# A helical minibinder against a thioesterase domain

A phenylalanine on a β-strand of the target lies at the heart of this site, with side chains from two binder helices gathered around its ring. The target is a thioesterase domain-containing protein from Alphaproteobacteria. All structures and binding effects described here are computed, and none has been measured.

Target sequence: MMDERFREDPSPFGAHLGFRMADWREDFARFEMEIAPHHGNRYGVPHGGAYATLLDAAMGHAGCWTGDPEVKQVAFTLSLNVQYLSLPTGKRLIVEARRTGGGRATYFADGEVRDETGALIAKGSGVFRYRRQAG

Starting binder, 67 residues: DDDDDDFDDLVIAIVEAMAARDVDRAVRLMARLGHLSRDAAEHLIRYAAGGDPDRYRELLRRVREAQ

A model of the two together, with the target as the first chain:
Amino acid sequence: MMDERFREDPSPFGAHLGFRMADWREDFARFEMEIAPHHGNRYGVPHGGAYATLLDAAMGHAGCWTGDPEVKQVAFTLSLNVQYLSLPTGKRLIVEARRTGGGRATYFADGEVRDETGALIAKGSGVFRYRRQAG
Amino acid sequence: DDDDDDFDDLVIAIVEAMAARDVDRAVRLMARLGHLSRDAAEHLIRYAAGGDPDRYRELLRRVREAQ
Repeated sequence: MMDERFREDPSPFGAHLGFRMADWREDFARFEMEIAPHHGNRYGVPHGGAYATLLDAAMGHAGCWTGDPEVKQVAFTLSLNVQYLSLPTGKRLIVEARRTGGGRATYFADGEVRDETGALIAKGSGVFRYRRQAG
Repeated sequence: DDDDDDFDDLVIAIVEAMAARDVDRAVRLMARLGHLSRDAAEHLIRYAAGGDPDRYRELLRRVREAQ
């Protein structure tokens, strides 16, 4: 279960799309989103951009756990690759991401989107840059 | 320290080279990154391959030749 002291208010974009942070810990983040009609493309299935957004949010948090709720760290996405693998058959998307490496100012992450039935919907990888903190 | 700065500079330059579709430059920079961190270079090779195992093997081969 997530330590609620670390929970952030949703970003305006996240609030608009309807995804929420479900877990955040060292080198790991999970977000969840109920599939809704406003995610749909013209065929009624979730738009690929929704998967990319979930991956970006989760990977962008996975490298930013500080271990201290009073210390903030943020990162900007430099590059994101997404592979679209299948359509969901469930009603809820779950994205999980892990920081897989990096340096002092950059990091790498991988992520996966599944539905609640366990189907693998999409995968991502990315390169992120930490925002310089005032010292 | 200088090694940390070189690492991040190489990562950023590799991302820029890939965005510019300058594969030769990206390979040379990945080879340099591999001297600092083999895991980081492998990550960026996998990233550049976009999930294609044949492209991954080709990029890995080229990076090793550039070292």

That phenylalanine is F108. Helix 1 of the binder lies against it and the neighboring target segment from G102 to T106. Helix 3 also meets F108 and reaches the target strands carrying S79, N81 and S125. Throughout, residues numbered 78 or higher belong to the target. Each variant makes one change to the binder in the best design so far and is compared with that design.

## Helix 1 around T106 and R104

I12->V shortens a binder isoleucine that rests against target T106 and R129. The change is predicted to be neutral and is not kept. Valine only grazes L78, T106 and R129, while binder Y47 gains contact with V127 and a hydrogen bond to the L80 backbone. The extra carbon of isoleucine may matter little, or those gains may offset its loss.

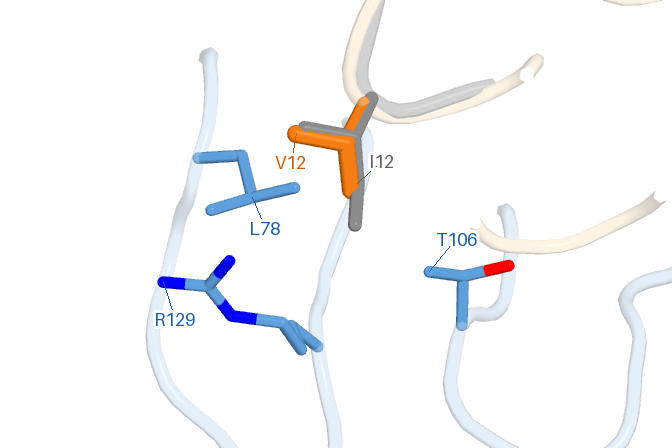
I12->V beside target L78, T106 and R129, with the old side chain gray, the new one orange and target residues blue. Only one of the repeated predictions is pictured each time, with dashes for its possible hydrogen bonds; the text follows the consensus of the predictions, so the two can differ.

D4->E lengthens an acidic side chain that just brushes target R104. The variant scores level with the starting design, which stays. Glutamate settles against the arginine, but this contact at the rim seems to add little.

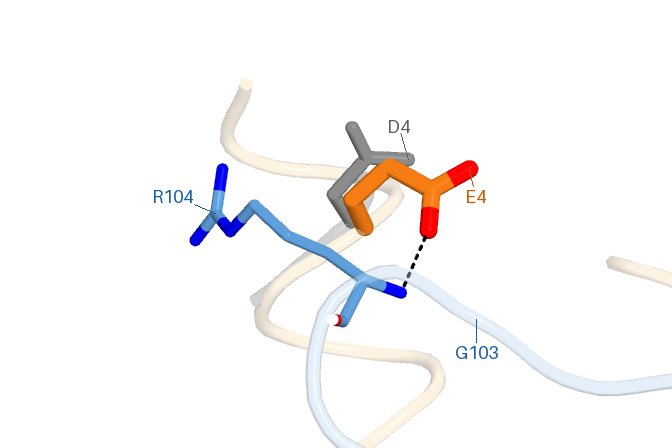
D4->E near target G103 and R104.

V11->N puts an amide in place of a valine nestled against target T106 and F108. It is predicted to be strongly deleterious. No reliable bound arrangement emerges, plausibly because asparagine would have to shed water beside the aromatic ring without finding enough hydrogen-bond partners.

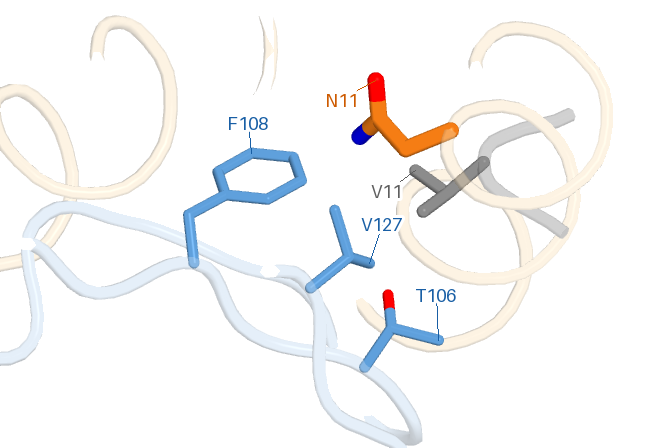
V11->N, laid onto the earlier design's pose, with target T106, F108 and V127.

## F108 and the adjoining loop

L44->F introduces a ring where a helix 3 leucine touches target F108. This variant scores below the starting design. The phenylalanine reaches both F108 and V127, but binder Y47 loses its contact with S125. The added bulk may disturb that neighbor, costing more than the new contact returns.

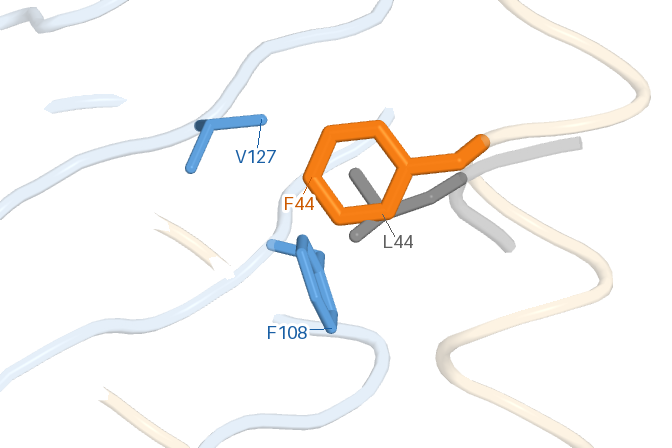
L44->F with target F108 and V127.

F7->E exchanges a binder ring lying over target G102, G103 and F108 for a carboxylate. By the model, the variant is less likely to bind, and its placement is uncertain. Glycines leave their backbone open to a flat, nonpolar partner, a role that a charged side chain probably fills poorly.

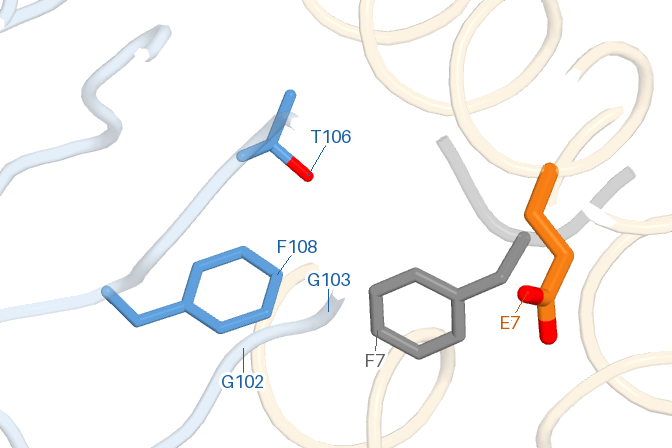
F7->E with target G102, G103, T106 and F108.

I12->L moves the branch point of the side chain that meets target T106 and R129. The result is inferior by the score, with no dependable pose to examine. Since valine is tolerated, branching at the β-carbon may matter more here than size.

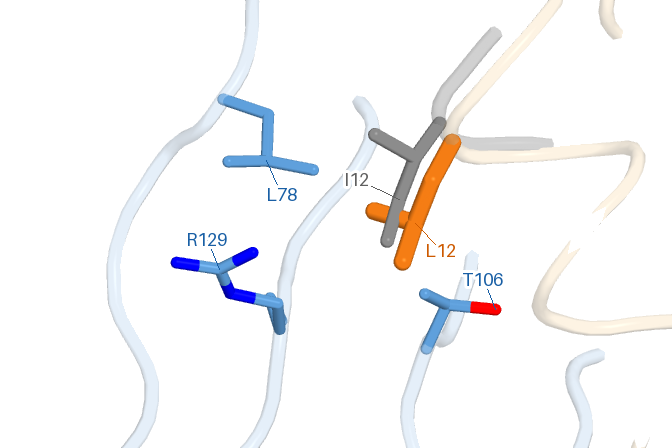
I12->L beside target L78, T106 and R129.

F7->W offers a larger aromatic group where phenylalanine covers target G102, G103 and F108. The change is predicted to be deleterious. The binder cannot be placed with confidence, so aromatic character alone seems insufficient, and the indole may be the wrong shape for this surface.

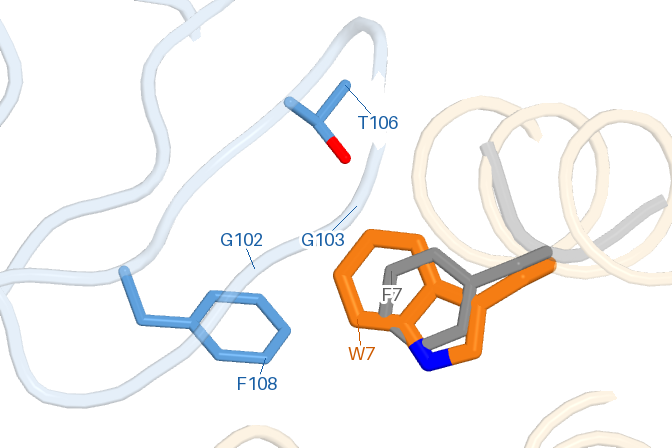
F7->W with target G102, G103, T106 and F108.

A40->F enlarges a helix 3 alanine that sits against target F108. It scores far below the starting design and yields no trustworthy complex. Alanine probably allows the helix a close approach that a bulky ring would obstruct.

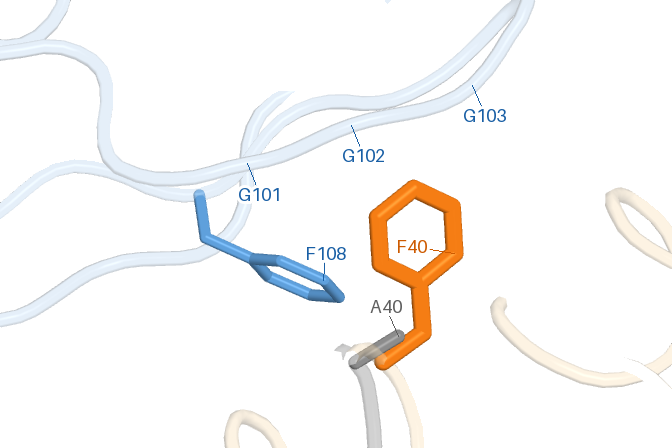
A40->F near target G101, G102, G103 and F108.

D8->N removes the charge from an aspartate that hydrogen-bonds to the backbone of target A105 and T106 and to the T106 side chain. The variant is much less likely to bind, by the model, and its pose is unresolved. A carboxylate accepts hydrogen bonds through both oxygens, so turning one into a donor NH2 group may spoil the match with the target's backbone amides.

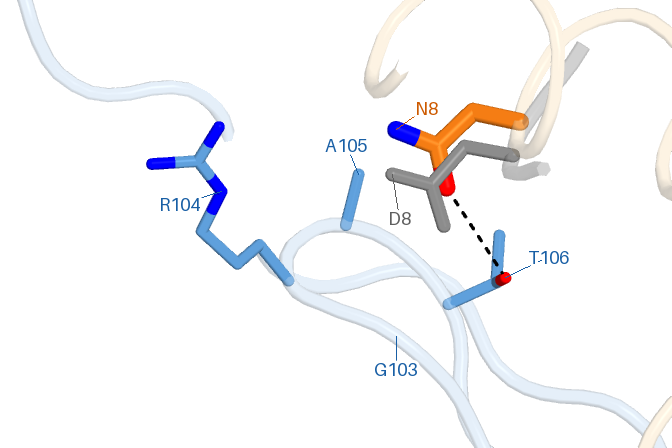
D8->N with target G103, R104, A105 and T106.

## Helix 4

P53->E replaces a binder proline that has no lasting contact with the target. The change is predicted to be beneficial, and this variant becomes the best design so far. E53 makes no steady contact either, but binder Y47 gains hydrogen bonds to the backbone of target S79 and L80 and now touches V127. The effect is presumably indirect, perhaps through helix geometry or charge; the contacts do not settle the cause.

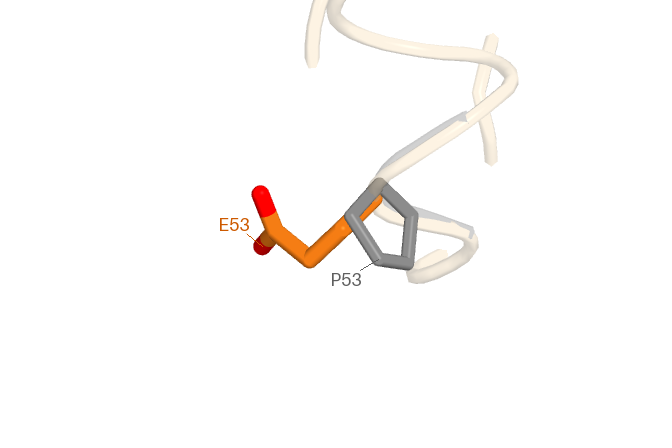
P53->E, with no target residue close enough to be drawn.

## The glycine pair and the strand surface

F7->M substitutes a flexible, nonpolar chain for the ring on target G102, G103 and F108. It scores far below the best design so far. Methionine retains only G102. Binder D8 trades its packing against T106 for G103 and R104, and Y47 loses its S125 contact and its bond to the S79 backbone. Taken with the glutamate and tryptophan results, this suggests a need for the particular size and flatness of phenylalanine.

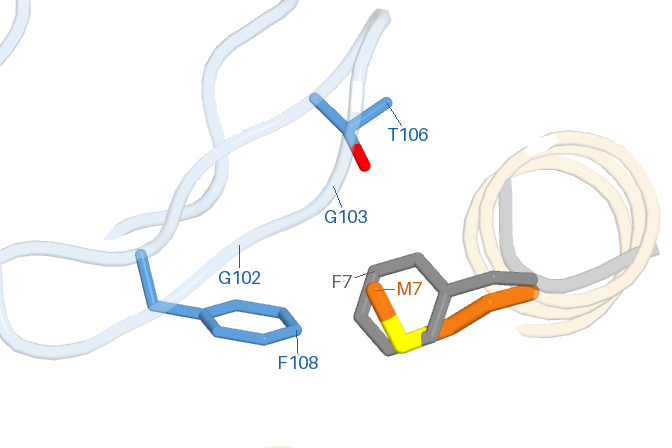
F7->M with target G102, G103, T106 and F108.

Y47->H alters a helix 3 tyrosine that spans target S79, N81, S125, G126 and V127, with hydrogen bonds to the S79 side chain and the S79 and L80 backbone. The variant is far superior by the score and is carried forward. Histidine gives up the bonds to the target backbone but bonds to both S79 and S125, adds packing against L80, and keeps the bond from its own backbone to N81. Binder D8 also picks up G103. A compact ring with two polar nitrogens probably suits the pair of serines better than a long phenol.

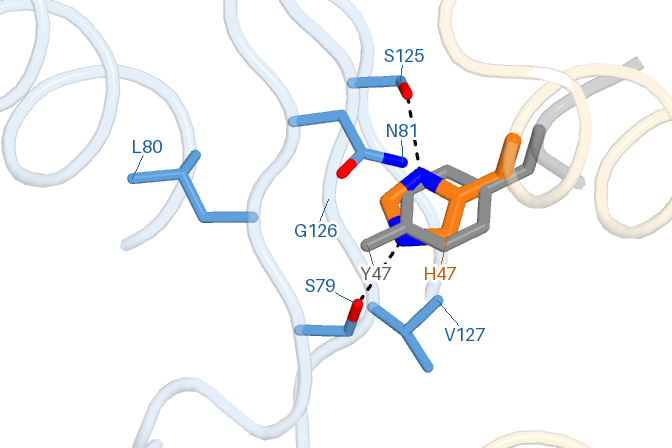
Y47->H among target S79, L80, N81, S125, G126 and V127.

H43->I replaces a histidine that hydrogen-bonds to target T100 and leans on F108. The variant scores above the best design so far and takes its place. Isoleucine forgoes the hydrogen bond and fits against both residues, suggesting that nonpolar contact is worth more at this edge of F108.

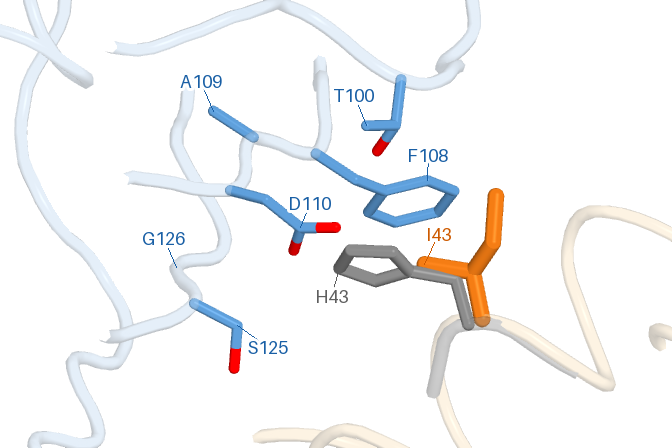
H43->I with target T100, F108, A109, D110, S125 and G126.

## The R104 loop and the interface margins

D8->V puts a nonpolar branch in place of the aspartate, which now bonds to the backbone of target R104, A105 and T106 as well as the T106 hydroxyl. It is predicted to be strongly deleterious. Valine touches only A105, and binder I12 loses T106. As with asparagine, losing the carboxylate is the likely cause.

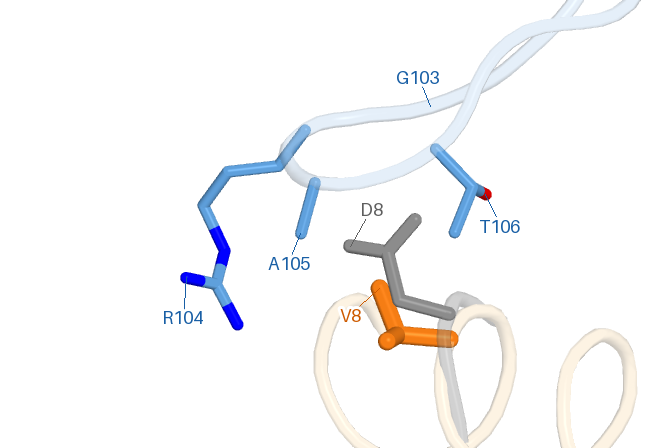
D8->V with target G103, R104, A105 and T106.

D1->S removes an acidic side chain at the binder's N-terminus that only skims target R104. The score is essentially unchanged, and the change is not adopted. Serine makes the same glancing contact, so this position appears to contribute little.

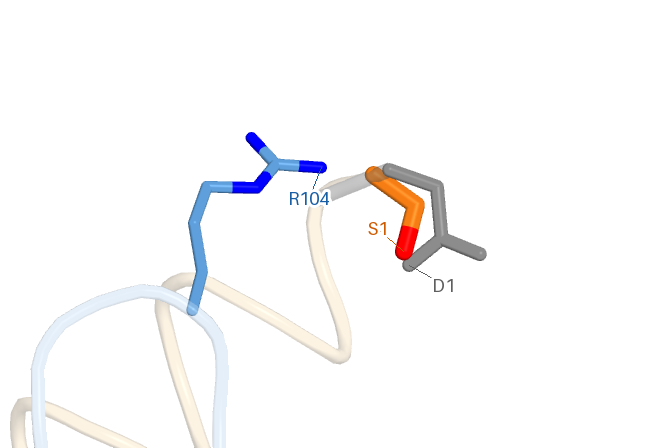
D1->S near target R104.

G50->Q adds a side chain to a binder loop glycine that, at this stage, scarcely reaches target N81 and Q83. By the model, the variant is about as likely to bind, so glycine stays. Glutamine lies against N81, but the contact may be too peripheral to matter.

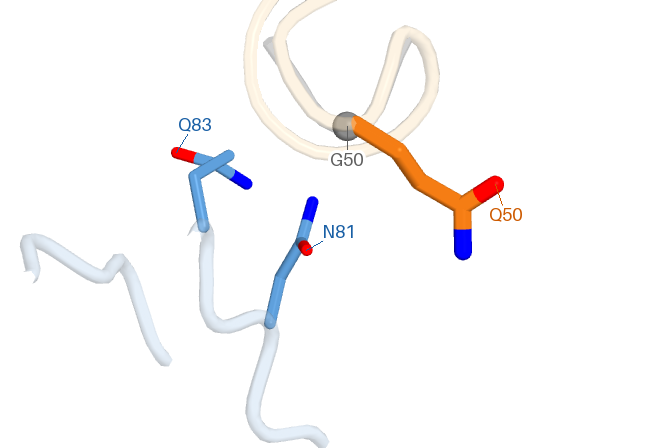
G50->Q beside target N81 and Q83.

D8->P places proline where aspartate grips the target backbone from R104 to T106. The variant is far inferior by the score. Proline contacts only A105, and binder D4 loses its packing and salt bridge with R104. Proline may also strain the helix, but the missing carboxylate is the explanation common to all the changes tried here.

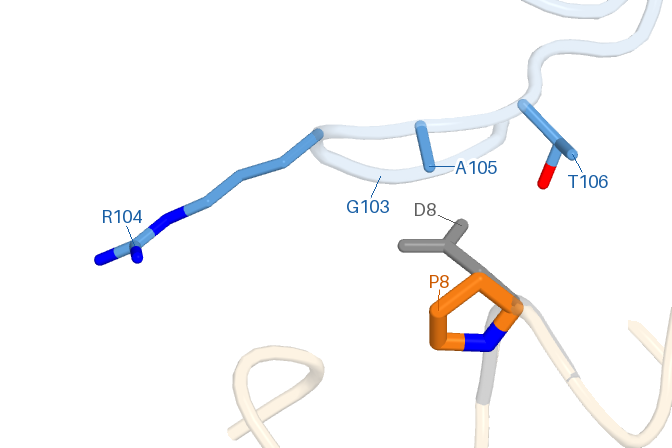
D8->P with target G103, R104, A105 and T106.

D4->E comes up again, now in a design where the aspartate lies against target R104 and forms a salt bridge with it. The change is predicted to be neutral and is not kept. Glutamate holds no steady target contact, which suggests that the salt bridge is dispensable.

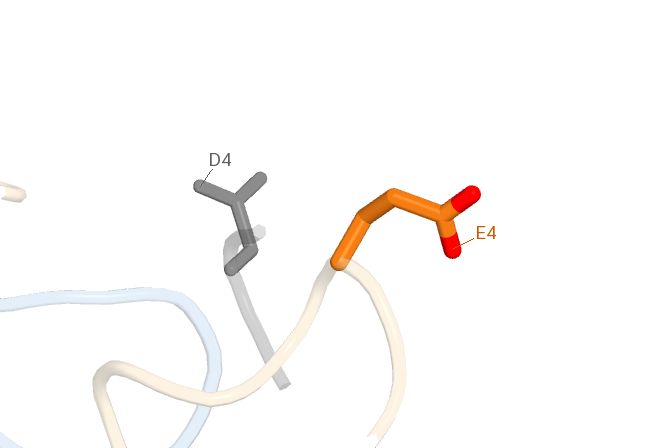
D4->E, with the old binder laid onto the new pose and no target residue close enough to be drawn.

## Helix 3 over F108

L44->V trims the binder leucine that rests on target F108. It scores about the same as the best design so far, and leucine is retained. Valine still reaches F108, so this position seems to accept a smaller aliphatic group more readily than a larger ring.

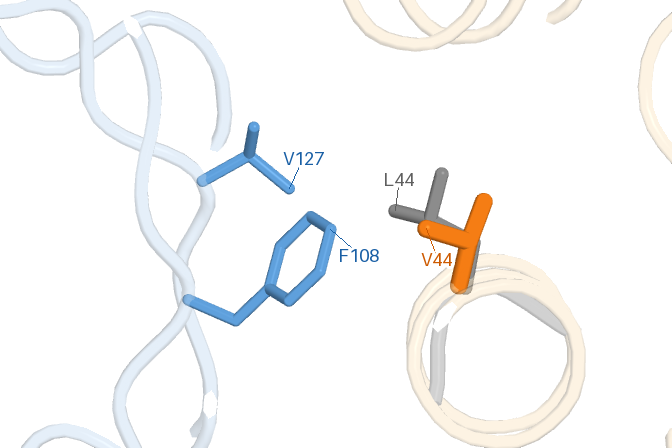
L44->V with target F108 and V127.

## The whole interface

The best design overall carries P53->E/Y47->H/H43->I. It scores far above the starting design, and its interface is predicted with confidence.

Final binder: DDDDDDFDDLVIAIVEAMAARDVDRAVRLMARLGHLSRDAAEILIRHAAGGDEDRYRELLRRVREAQ

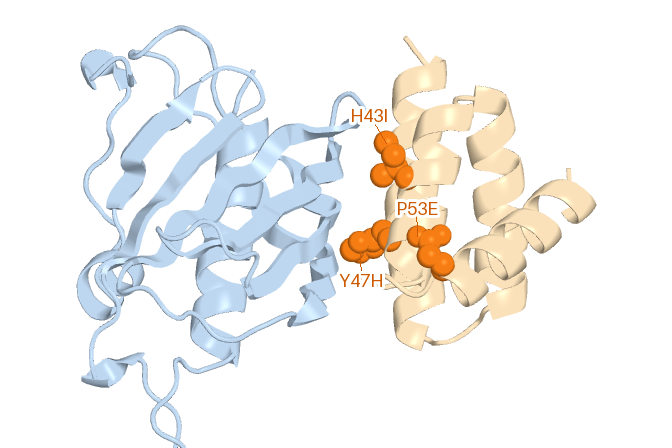
The final complex, with the target pale blue, the binder pale orange and the side chains of P53->E/Y47->H/H43->I as orange spheres.

The predictions favor a closely fitted nonpolar cluster around target F108, made of binder F7, V11, A40, I43 and L44. Position 7 prefers phenylalanine, position 40 a small side chain, and position 43 isoleucine over histidine, while position 44 takes leucine or valine. Nearby, position 12 suits β-branched isoleucine or valine. Binder V15 covers target L78 and V127, though no variant tests it.

Two polar anchors flank this cluster. The model favors aspartate at binder position 8, bonding to the target backbone from R104 to T106, and histidine at position 47, bridging target S79 and S125. Away from the interface, glutamate is favored over proline at position 53. The changes tried at rim positions 1, 4 and 50 make little predicted difference.

The predictions argue against removing the carboxylate at position 8, replacing the phenylalanine at 7, putting a polar amide at 11 or leucine at 12, and adding aromatic bulk at 40 or 44.